# Substitutions in a nanobody against a PqqD family protein

This site asks a binder to satisfy several kinds of chemistry in a small space. The target, a PqqD family protein from Myxococcia, presents a strand whose backbone needs hydrogen-bond partners, beside helices that mix hydrophobic side chains with charged ones. A binder has to cover the former without stranding the latter away from water. All structures and binding outcomes here are computed, not measured.

Target sequence: MSGKQAKGGGKAKGGGKERRYRRHPDVAHRIIDGTAVIVVPATQSMHTLNEVGSFIWQSCEGKTEAEIVEAIVAEFEVDEATARADFAAFAADLIEKKMLVAQQE

Starting nanobody: QVQLQESGGGLEQPGGSLRLSCATSGVIEGITDVGWYRQAPGKQRELVATFINLRTTKYADFVEGRFTISRDNAKNTVYLQMNGLRPEDTAVYYCHAIQLSSSGAILTQYWGQGTQVTVSS

Predicted complex (target, then binder):
Amino acid sequence: MSGKQAKGGGKAKGGGKERRYRRHPDVAHRIIDGTAVIVVPATQSMHTLNEVGSFIWQSCEGKTEAEIVEAIVAEFEVDEATARADFAAFAADLIEKKMLVAQQE
Amino acid sequence: QVQLQESGGGLEQPGGSLRLSCATSGVIEGITDVGWYRQAPGKQRELVATFINLRTTKYADFVEGRFTISRDNAKNTVYLQMNGLRPEDTAVYYCHAIQLSSSGAILTQYWGQGTQVTVSS
């Protein structure tokens, strides 16, 4: 069976809550020439994200890891395993810096 | 998080000297640059002196050899020795650091609260 098993798949079935990512409400941010610049007043810090990080920042609101990884793979020349590992490290960094939150929703 | 704490500001006479200190603490892994900026009333914040990649020093032209940046790695402290002070050196002096995250995806700039340097006319 070499056919494409690509089926749209059923509907979302999050029977339980899923971990979703959102930008932290207390930061300010702007996109400048495609680059995300985020200010965290509480720590008097300003963060500039690289190209992939800026893409994630602009597209992550309300999404699960799987949705974000899928978006990364669709936009960049990277395999899924690498994108997943890179996203996990990036998200952990942003959460530690109080720039991102992850919540069961 | 990186914390920057400046000290050593004050009032001086023209021609006098001050030594500013900036202690860094917190998660300091990945700091690549650390140095000093200043901001006089009504002016933009401007570079004074910095370490680039923790080894190469860079000075603004207006320093004219009067200031020297140095560091003590054991104390995680960067110093600005200011000699030949002039009234136009009056400003708030800020410690500034640049940190690259372990993933390389995030470049973070940190600022201290600033220390006032006033040189009487």

Numbering runs sequentially along each chain, with no antibody scheme. Substitutions are always in the nanobody, and the contact partners named for them belong to the target.

At the start, the nanobody's CDR3 pairs backbone to backbone with target Met46, Thr48 and Asn50, while its Ile106 sits among the strand and helix side chains. Each variant is built on the current lead, initially this starting design.

## Ile28Thr/Gln109Asp

Ile28 in CDR1 has no stable target contact, while Gln109 in CDR3 rests against target Met46 and pairs with its backbone. Engineered into the current lead, these substitutions are predicted to loosen binding. Asp109 keeps both interactions and Thr28 stays off the target, so the contacts do not explain the decline.

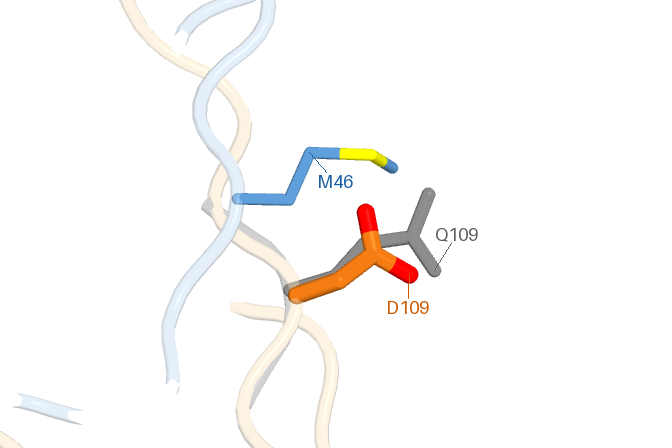
Gln109Asp beside target Met46, with the old side chain in gray, the new one in orange and the target in blue. In every panel, a dashed line is a polar contact in that particular model; some don't hold up in repeat predictions, and the text doesn't count them.

## Ser102Lys/Ser103Pro/Gly104Leu

In CDR3, Ser102 has no steady partner, Ser103 hydrogen-bonds to target Asp93, and Gly104 grazes Asn50. The binder with these substitutions should bind far less avidly than the current lead. No reliable complex emerges. Proline removes a hydroxyl and a backbone NH, and leucine restricts a flexible position, so either could disrupt the loop.

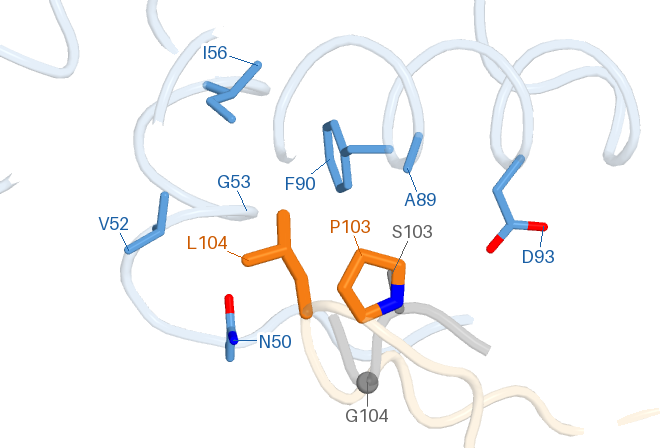
Gly104Leu and Ser103Pro near target Asn50, Phe90 and Asp93.

## Val27Ile/Ile106Leu

Val27 in CDR1 lies off the interface, whereas Ile106 nestles among target His47, Leu49, Phe90, Asp93, Leu94 and Lys97. This variant is predicted to perform far worse than the current lead, and its placement on the target becomes uncertain. Moving the side-chain branch may spoil the fit in that pocket, though Val27Ile could contribute.

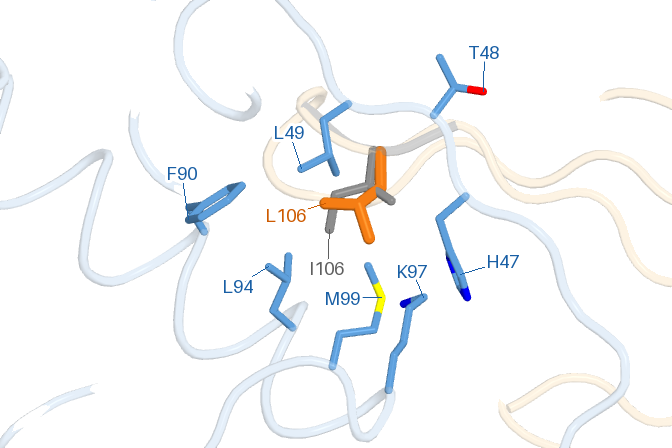
Ile106Leu among target His47, Leu49, Phe90, Leu94 and Lys97.

## Val34Met/Thr57Ile/Ala105His

Val34 in CDR1 and Thr57 in CDR2 make no lasting target contact. Ala105 touches target Phe90 and pairs with the Asn50 backbone. Introduced together, the substitutions are predicted to tighten binding, and the variant becomes the current lead.

His105 keeps alanine's interactions, adds hydrogen bonds to Asn50 and Asp86, and lies against both of them and Val52. The nanobody's Ser101 and Ser102 gain hydrogen bonds to target Asp93, while Gln109 and Tyr110 lose packing against Met46 and Ser45, respectively. A ring that can both pack and hydrogen-bond plausibly suits this mixed surface, although Met34 and Ile57, still off the target, may help indirectly.

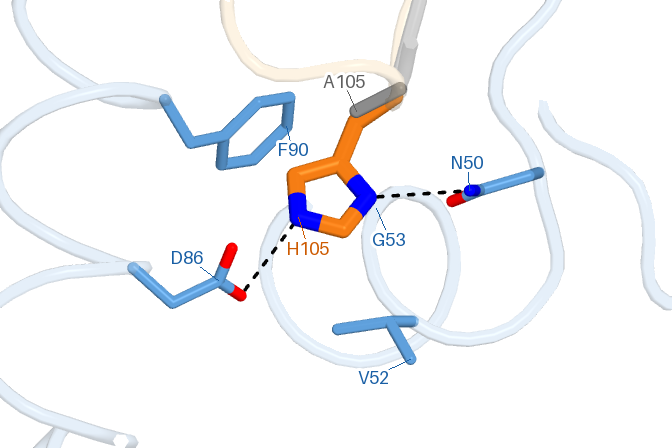
Ala105His with target Asn50, Val52, Asp86 and Phe90.

## Ser101Thr/His105Gly

Ser101 touches and hydrogen-bonds to target Asp93, and His105 bridges Asn50 and Asp86. The binder with this pair should bind far less avidly than the current lead. It has no dependable modelled position. Threonine retains a hydroxyl, so loss of the histidine ring is the likelier cause.

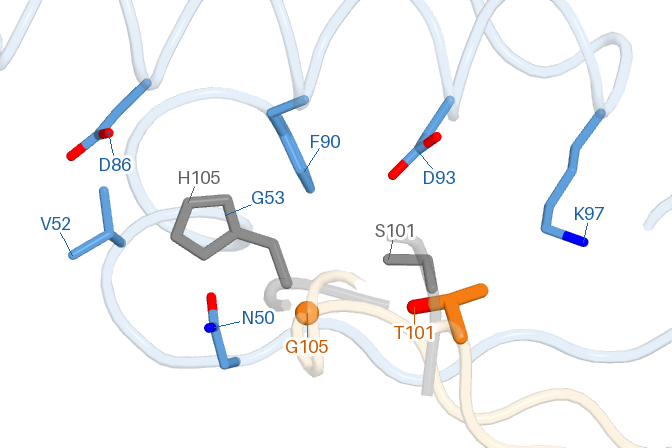
His105Gly and Ser101Thr near target Asn50, Asp86, Phe90 and Asp93.

## Ser103Arg/Ile106Leu/Leu107Pro

Ser103 now lies against target Ala89 and Phe90 while bonding to Asp93. Ile106 occupies its pocket, and Leu107 pairs with the Thr48 backbone. Predicted performance falls far below the current lead's, with no credible docking. Each change is suspect: arginine is bulky, leucine branches differently, and proline lacks the NH used in strand pairing.

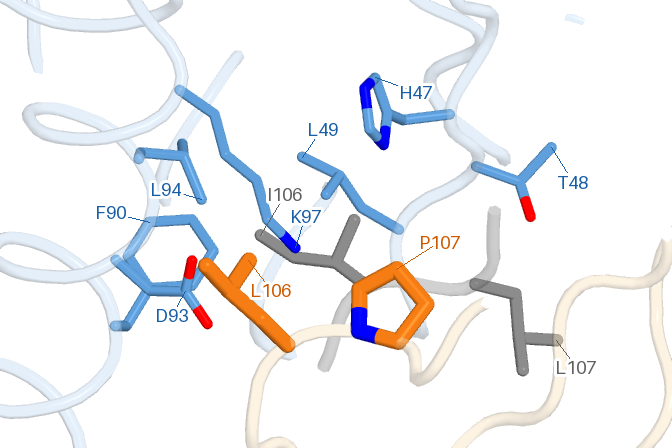
Ile106Leu and Leu107Pro near target Thr48, Leu49, Phe90 and Leu94.

## Ser101Ala/His105Ala/Gln109Asp

Ser101 bonds to target Asp93, His105 bonds to Asn50 and Asp86, and Gln109 now only brushes Met46. Built into the current lead, these substitutions are predicted to loosen binding greatly.

Ala101 merely skims Asp93 and Lys97, and Ala105 keeps only the Asn50 backbone bond and Phe90 contact. Ser103 also loses Phe90, and Gly104 loses its bond to Asn50. Asp109 pairs with and rests against Met46, but this apparently cannot offset the missing polar side chains.

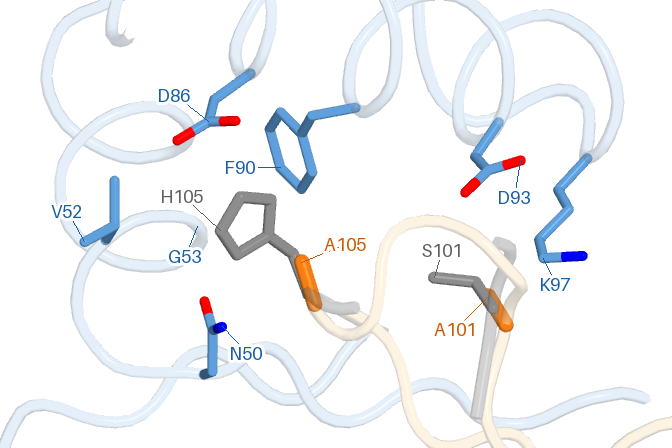
His105Ala and Ser101Ala with target Asn50, Asp86, Phe90 and Asp93.

## Leu107Phe/Gln109Asp

Leu107 meets target Thr48 through its backbone, and Gln109 has only a glancing contact with Met46. The binder with both substitutions should bind more avidly than the current lead, and takes its place.

Phe107 keeps the Thr48 bond, and Asp109 restores backbone pairing with Met46. Firmer strand pairing may be the benefit. However, Gln109Asp also appeared in variants that fared worse, so it may depend on context, or the gain may come from phenylalanine.

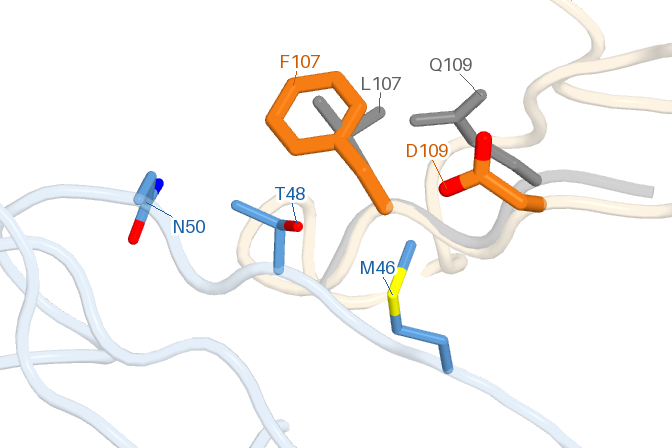
Leu107Phe and Gln109Asp along target Met46, Thr48 and Asn50.

## Asn53Asp/Thr56Arg

The nanobody's Asn53 and Thr56, both in CDR2, have no persistent target partner. This variant is predicted to outperform the current lead and is carried forward. Neither new side chain settles on the target, so the contacts leave the gain unexplained.

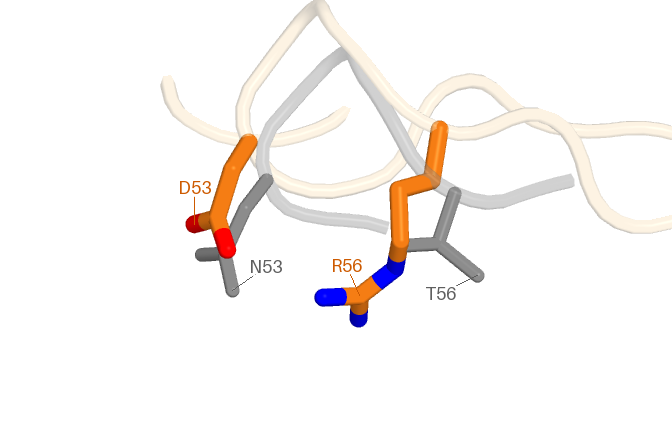
Asn53Asp and Thr56Arg, with no target residue close enough to be drawn.

## Ser103Trp/His105Phe/Phe107Thr

Ser103 and His105 hydrogen-bond to target Asp93 and Asp86, respectively, and Phe107 pairs with Thr48. Engineered into the current lead, these substitutions are predicted to weaken binding sharply. No trustworthy pose remains. Tryptophan may crowd the helix and phenylalanine cannot reproduce histidine's side-chain hydrogen bonds, but their effects cannot be separated from that of Thr107.

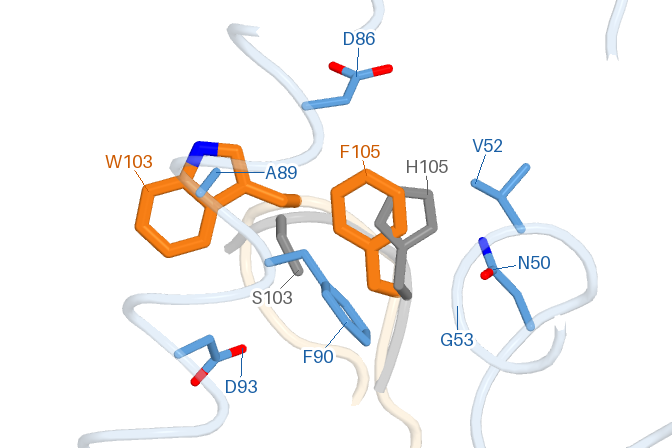
His105Phe and Ser103Trp near target Asn50, Asp86, Ala89, Phe90 and Asp93.

## Ser103Phe/Gly104Asn

Ser103 fits against target Ala89, Phe90 and Asp93, and the Gly104 backbone bonds to Asn50. The resulting binder should bind far less avidly than the current lead. Its orientation is unresolved. Both residues grow and the serine hydroxyl disappears, suggesting that this turn needs small residues close to the helix.

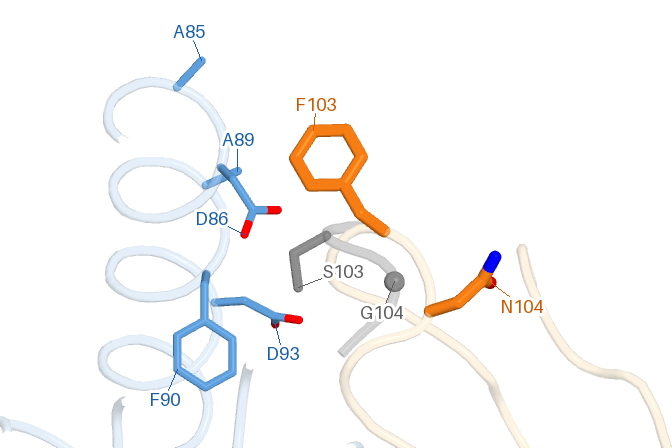
Ser103Phe and Gly104Asn near target Asp86, Ala89, Phe90 and Asp93.

## Ser101Thr/Phe107Ser

Ser101 engages target Asp93, and Phe107 pairs with the Thr48 backbone. Against the target, this variant is predicted to perform worse than the current lead.

Both replacements keep those interactions, but Ser102 loses its bond to Asp93 and Asp109 its backbone bond to Met46. The added methyl at 101 or the missing ring at 107 may shift the loop enough to disturb these neighbors.

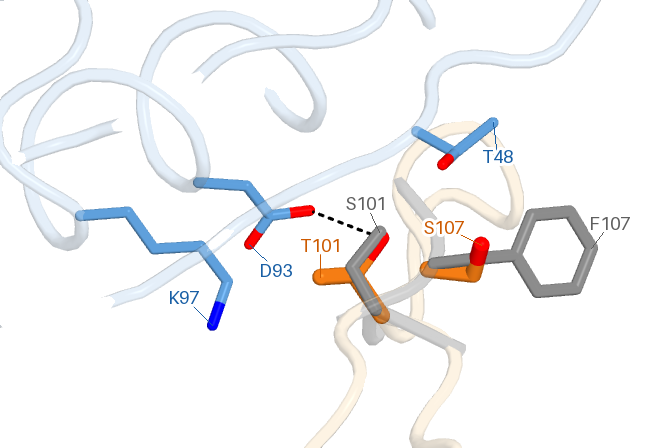
Phe107Ser and Ser101Thr with target Thr48, Asp93 and Lys97.

## Thr108Ile/Asp109Asn

Thr108 touches and hydrogen-bonds to target His47, while Asp109 pairs with and lies against Met46. Placed in the current lead, these substitutions are predicted to loosen binding considerably.

Ile108 contacts His47 and Lys97 without a hydrogen bond, and Asn109 scarcely reaches Met46. Ser102 loses its Asp93 bond and Ile106 its Lys97 contact. New packing by Ser103 on target Asp93 and Phe107 on Asn50 seems a poor trade for the polar anchoring along the strand.

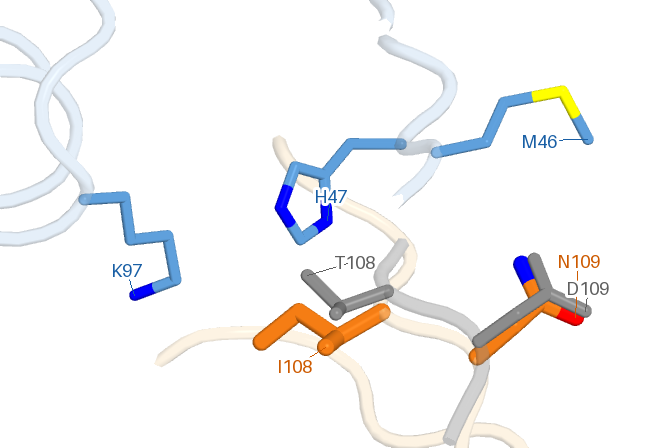
Thr108Ile and Asp109Asn with target Met46, His47 and Lys97.

## Ile106Met/Asp109Val

Ile106 fills the pocket that includes target Leu49, Phe90, Leu94 and Lys97, and Asp109 sits against Met46. The binder with this pair should bind less avidly than the current lead.

Met106 reaches target Met99 but gives up Phe90 and Lys97. Val109 keeps the Met46 interactions, and Tyr110 gains a hydrogen bond to Lys97. Flexible methionine probably fits less snugly than isoleucine, although losing the charge at 109 may also matter.

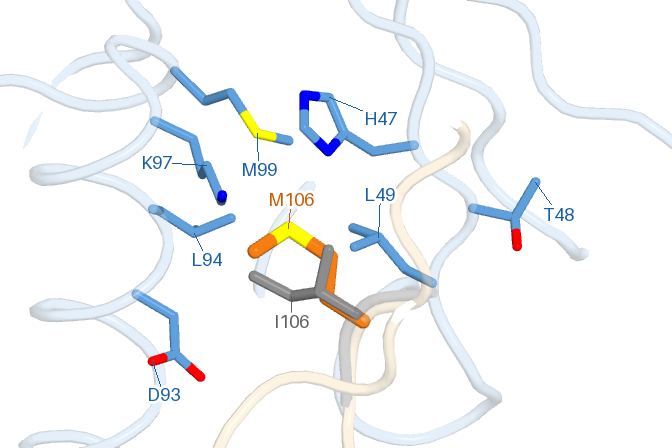
Ile106Met among target His47, Leu49, Leu94, Lys97 and Met99.

## His105Val/Asp109Val

His105 spans target Asn50, Val52, Asp86 and Phe90, and Asp109 pairs with Met46. This variant is predicted to perform far worse than the current lead.

Both valines keep their backbone bonds, but Val109 no longer packs against Met46, and Val105 touches only Asn50 and Phe90. Ser102 and the Ser103 backbone lose bonds to Asp93, and Ser103 leaves Phe90. Histidine may therefore help hold the neighboring serines against the helix.

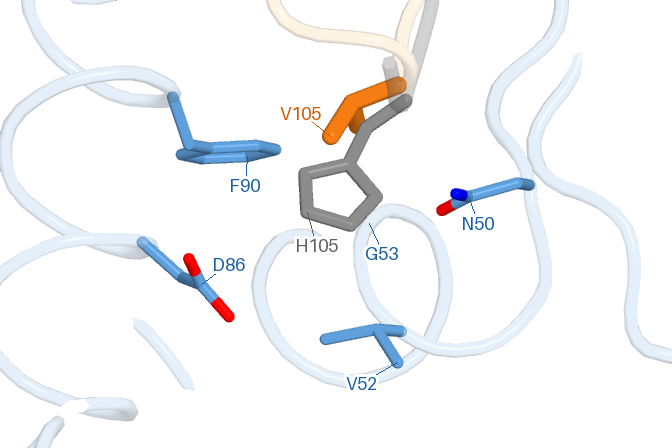
His105Val with target Asn50, Val52, Asp86 and Phe90.

## His105Gly/Phe107Leu

His105 links target Asn50 to the helix bearing Asp86 and Phe90, while Phe107 pairs with Thr48. Engineered into the current lead, these substitutions are predicted to loosen binding greatly.

Gly105 and Leu107 retain only their backbone bonds. Leucine was present in earlier leads, so the missing histidine side chain probably accounts for most of the loss.

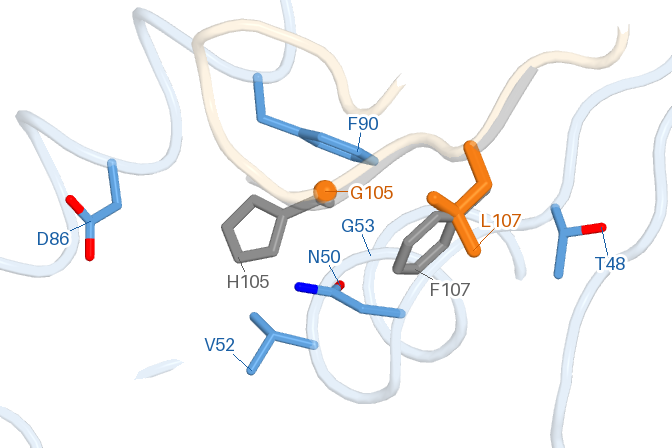
His105Gly and Phe107Leu with target Thr48, Asn50, Asp86 and Phe90.

## What the target wants

The best design carries Val34Met/Asn53Asp/Thr56Arg/Thr57Ile/Ala105His/Leu107Phe/Gln109Asp. It is predicted to bind far better than the starting nanobody, with moderate confidence in the modelled interface.

Final nanobody: QVQLQESGGGLEQPGGSLRLSCATSGVIEGITDMGWYRQAPGKQRELVATFIDLRRIKYADFVEGRFTISRDNAKNTVYLQMNGLRPEDTAVYYCHAIQLSSSGHIFTDYWGQGTQVTVSS

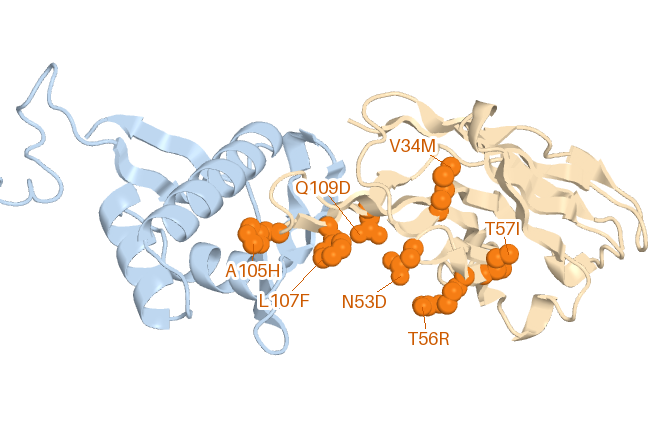
The final complex, with the target in pale blue, the nanobody in pale orange and side chains that differ from the start as orange spheres.

The predictions favor an interface carried by CDR3 positions 101 to 109. Every variant changed several residues, so preferences at single positions remain inferences.

Toward the target's helices, they favor small hydroxyl side chains at 101 to 103 around Asp93, followed by glycine at 104. Position 105 appears to need histidine's combination of packing and hydrogen bonding to Asn50 and Asp86. Position 106 suits a branched hydrophobic residue, specifically isoleucine, against Leu49, Phe90 and Leu94.

Along the target's strand, they favor unbroken backbone pairing with Met46, Thr48 and Asn50, with threonine at 108 bonding to His47. Phe107 with Asp109 is the best pairing tried, though its modelled bonds are through the backbone. The retained CDR1 and CDR2 substitutions have no direct contact to explain them.

The predictions argue against proline in this loop, bulk at 103 or 104, leucine or methionine at 106, and nonpolar replacements for His105 or Thr108.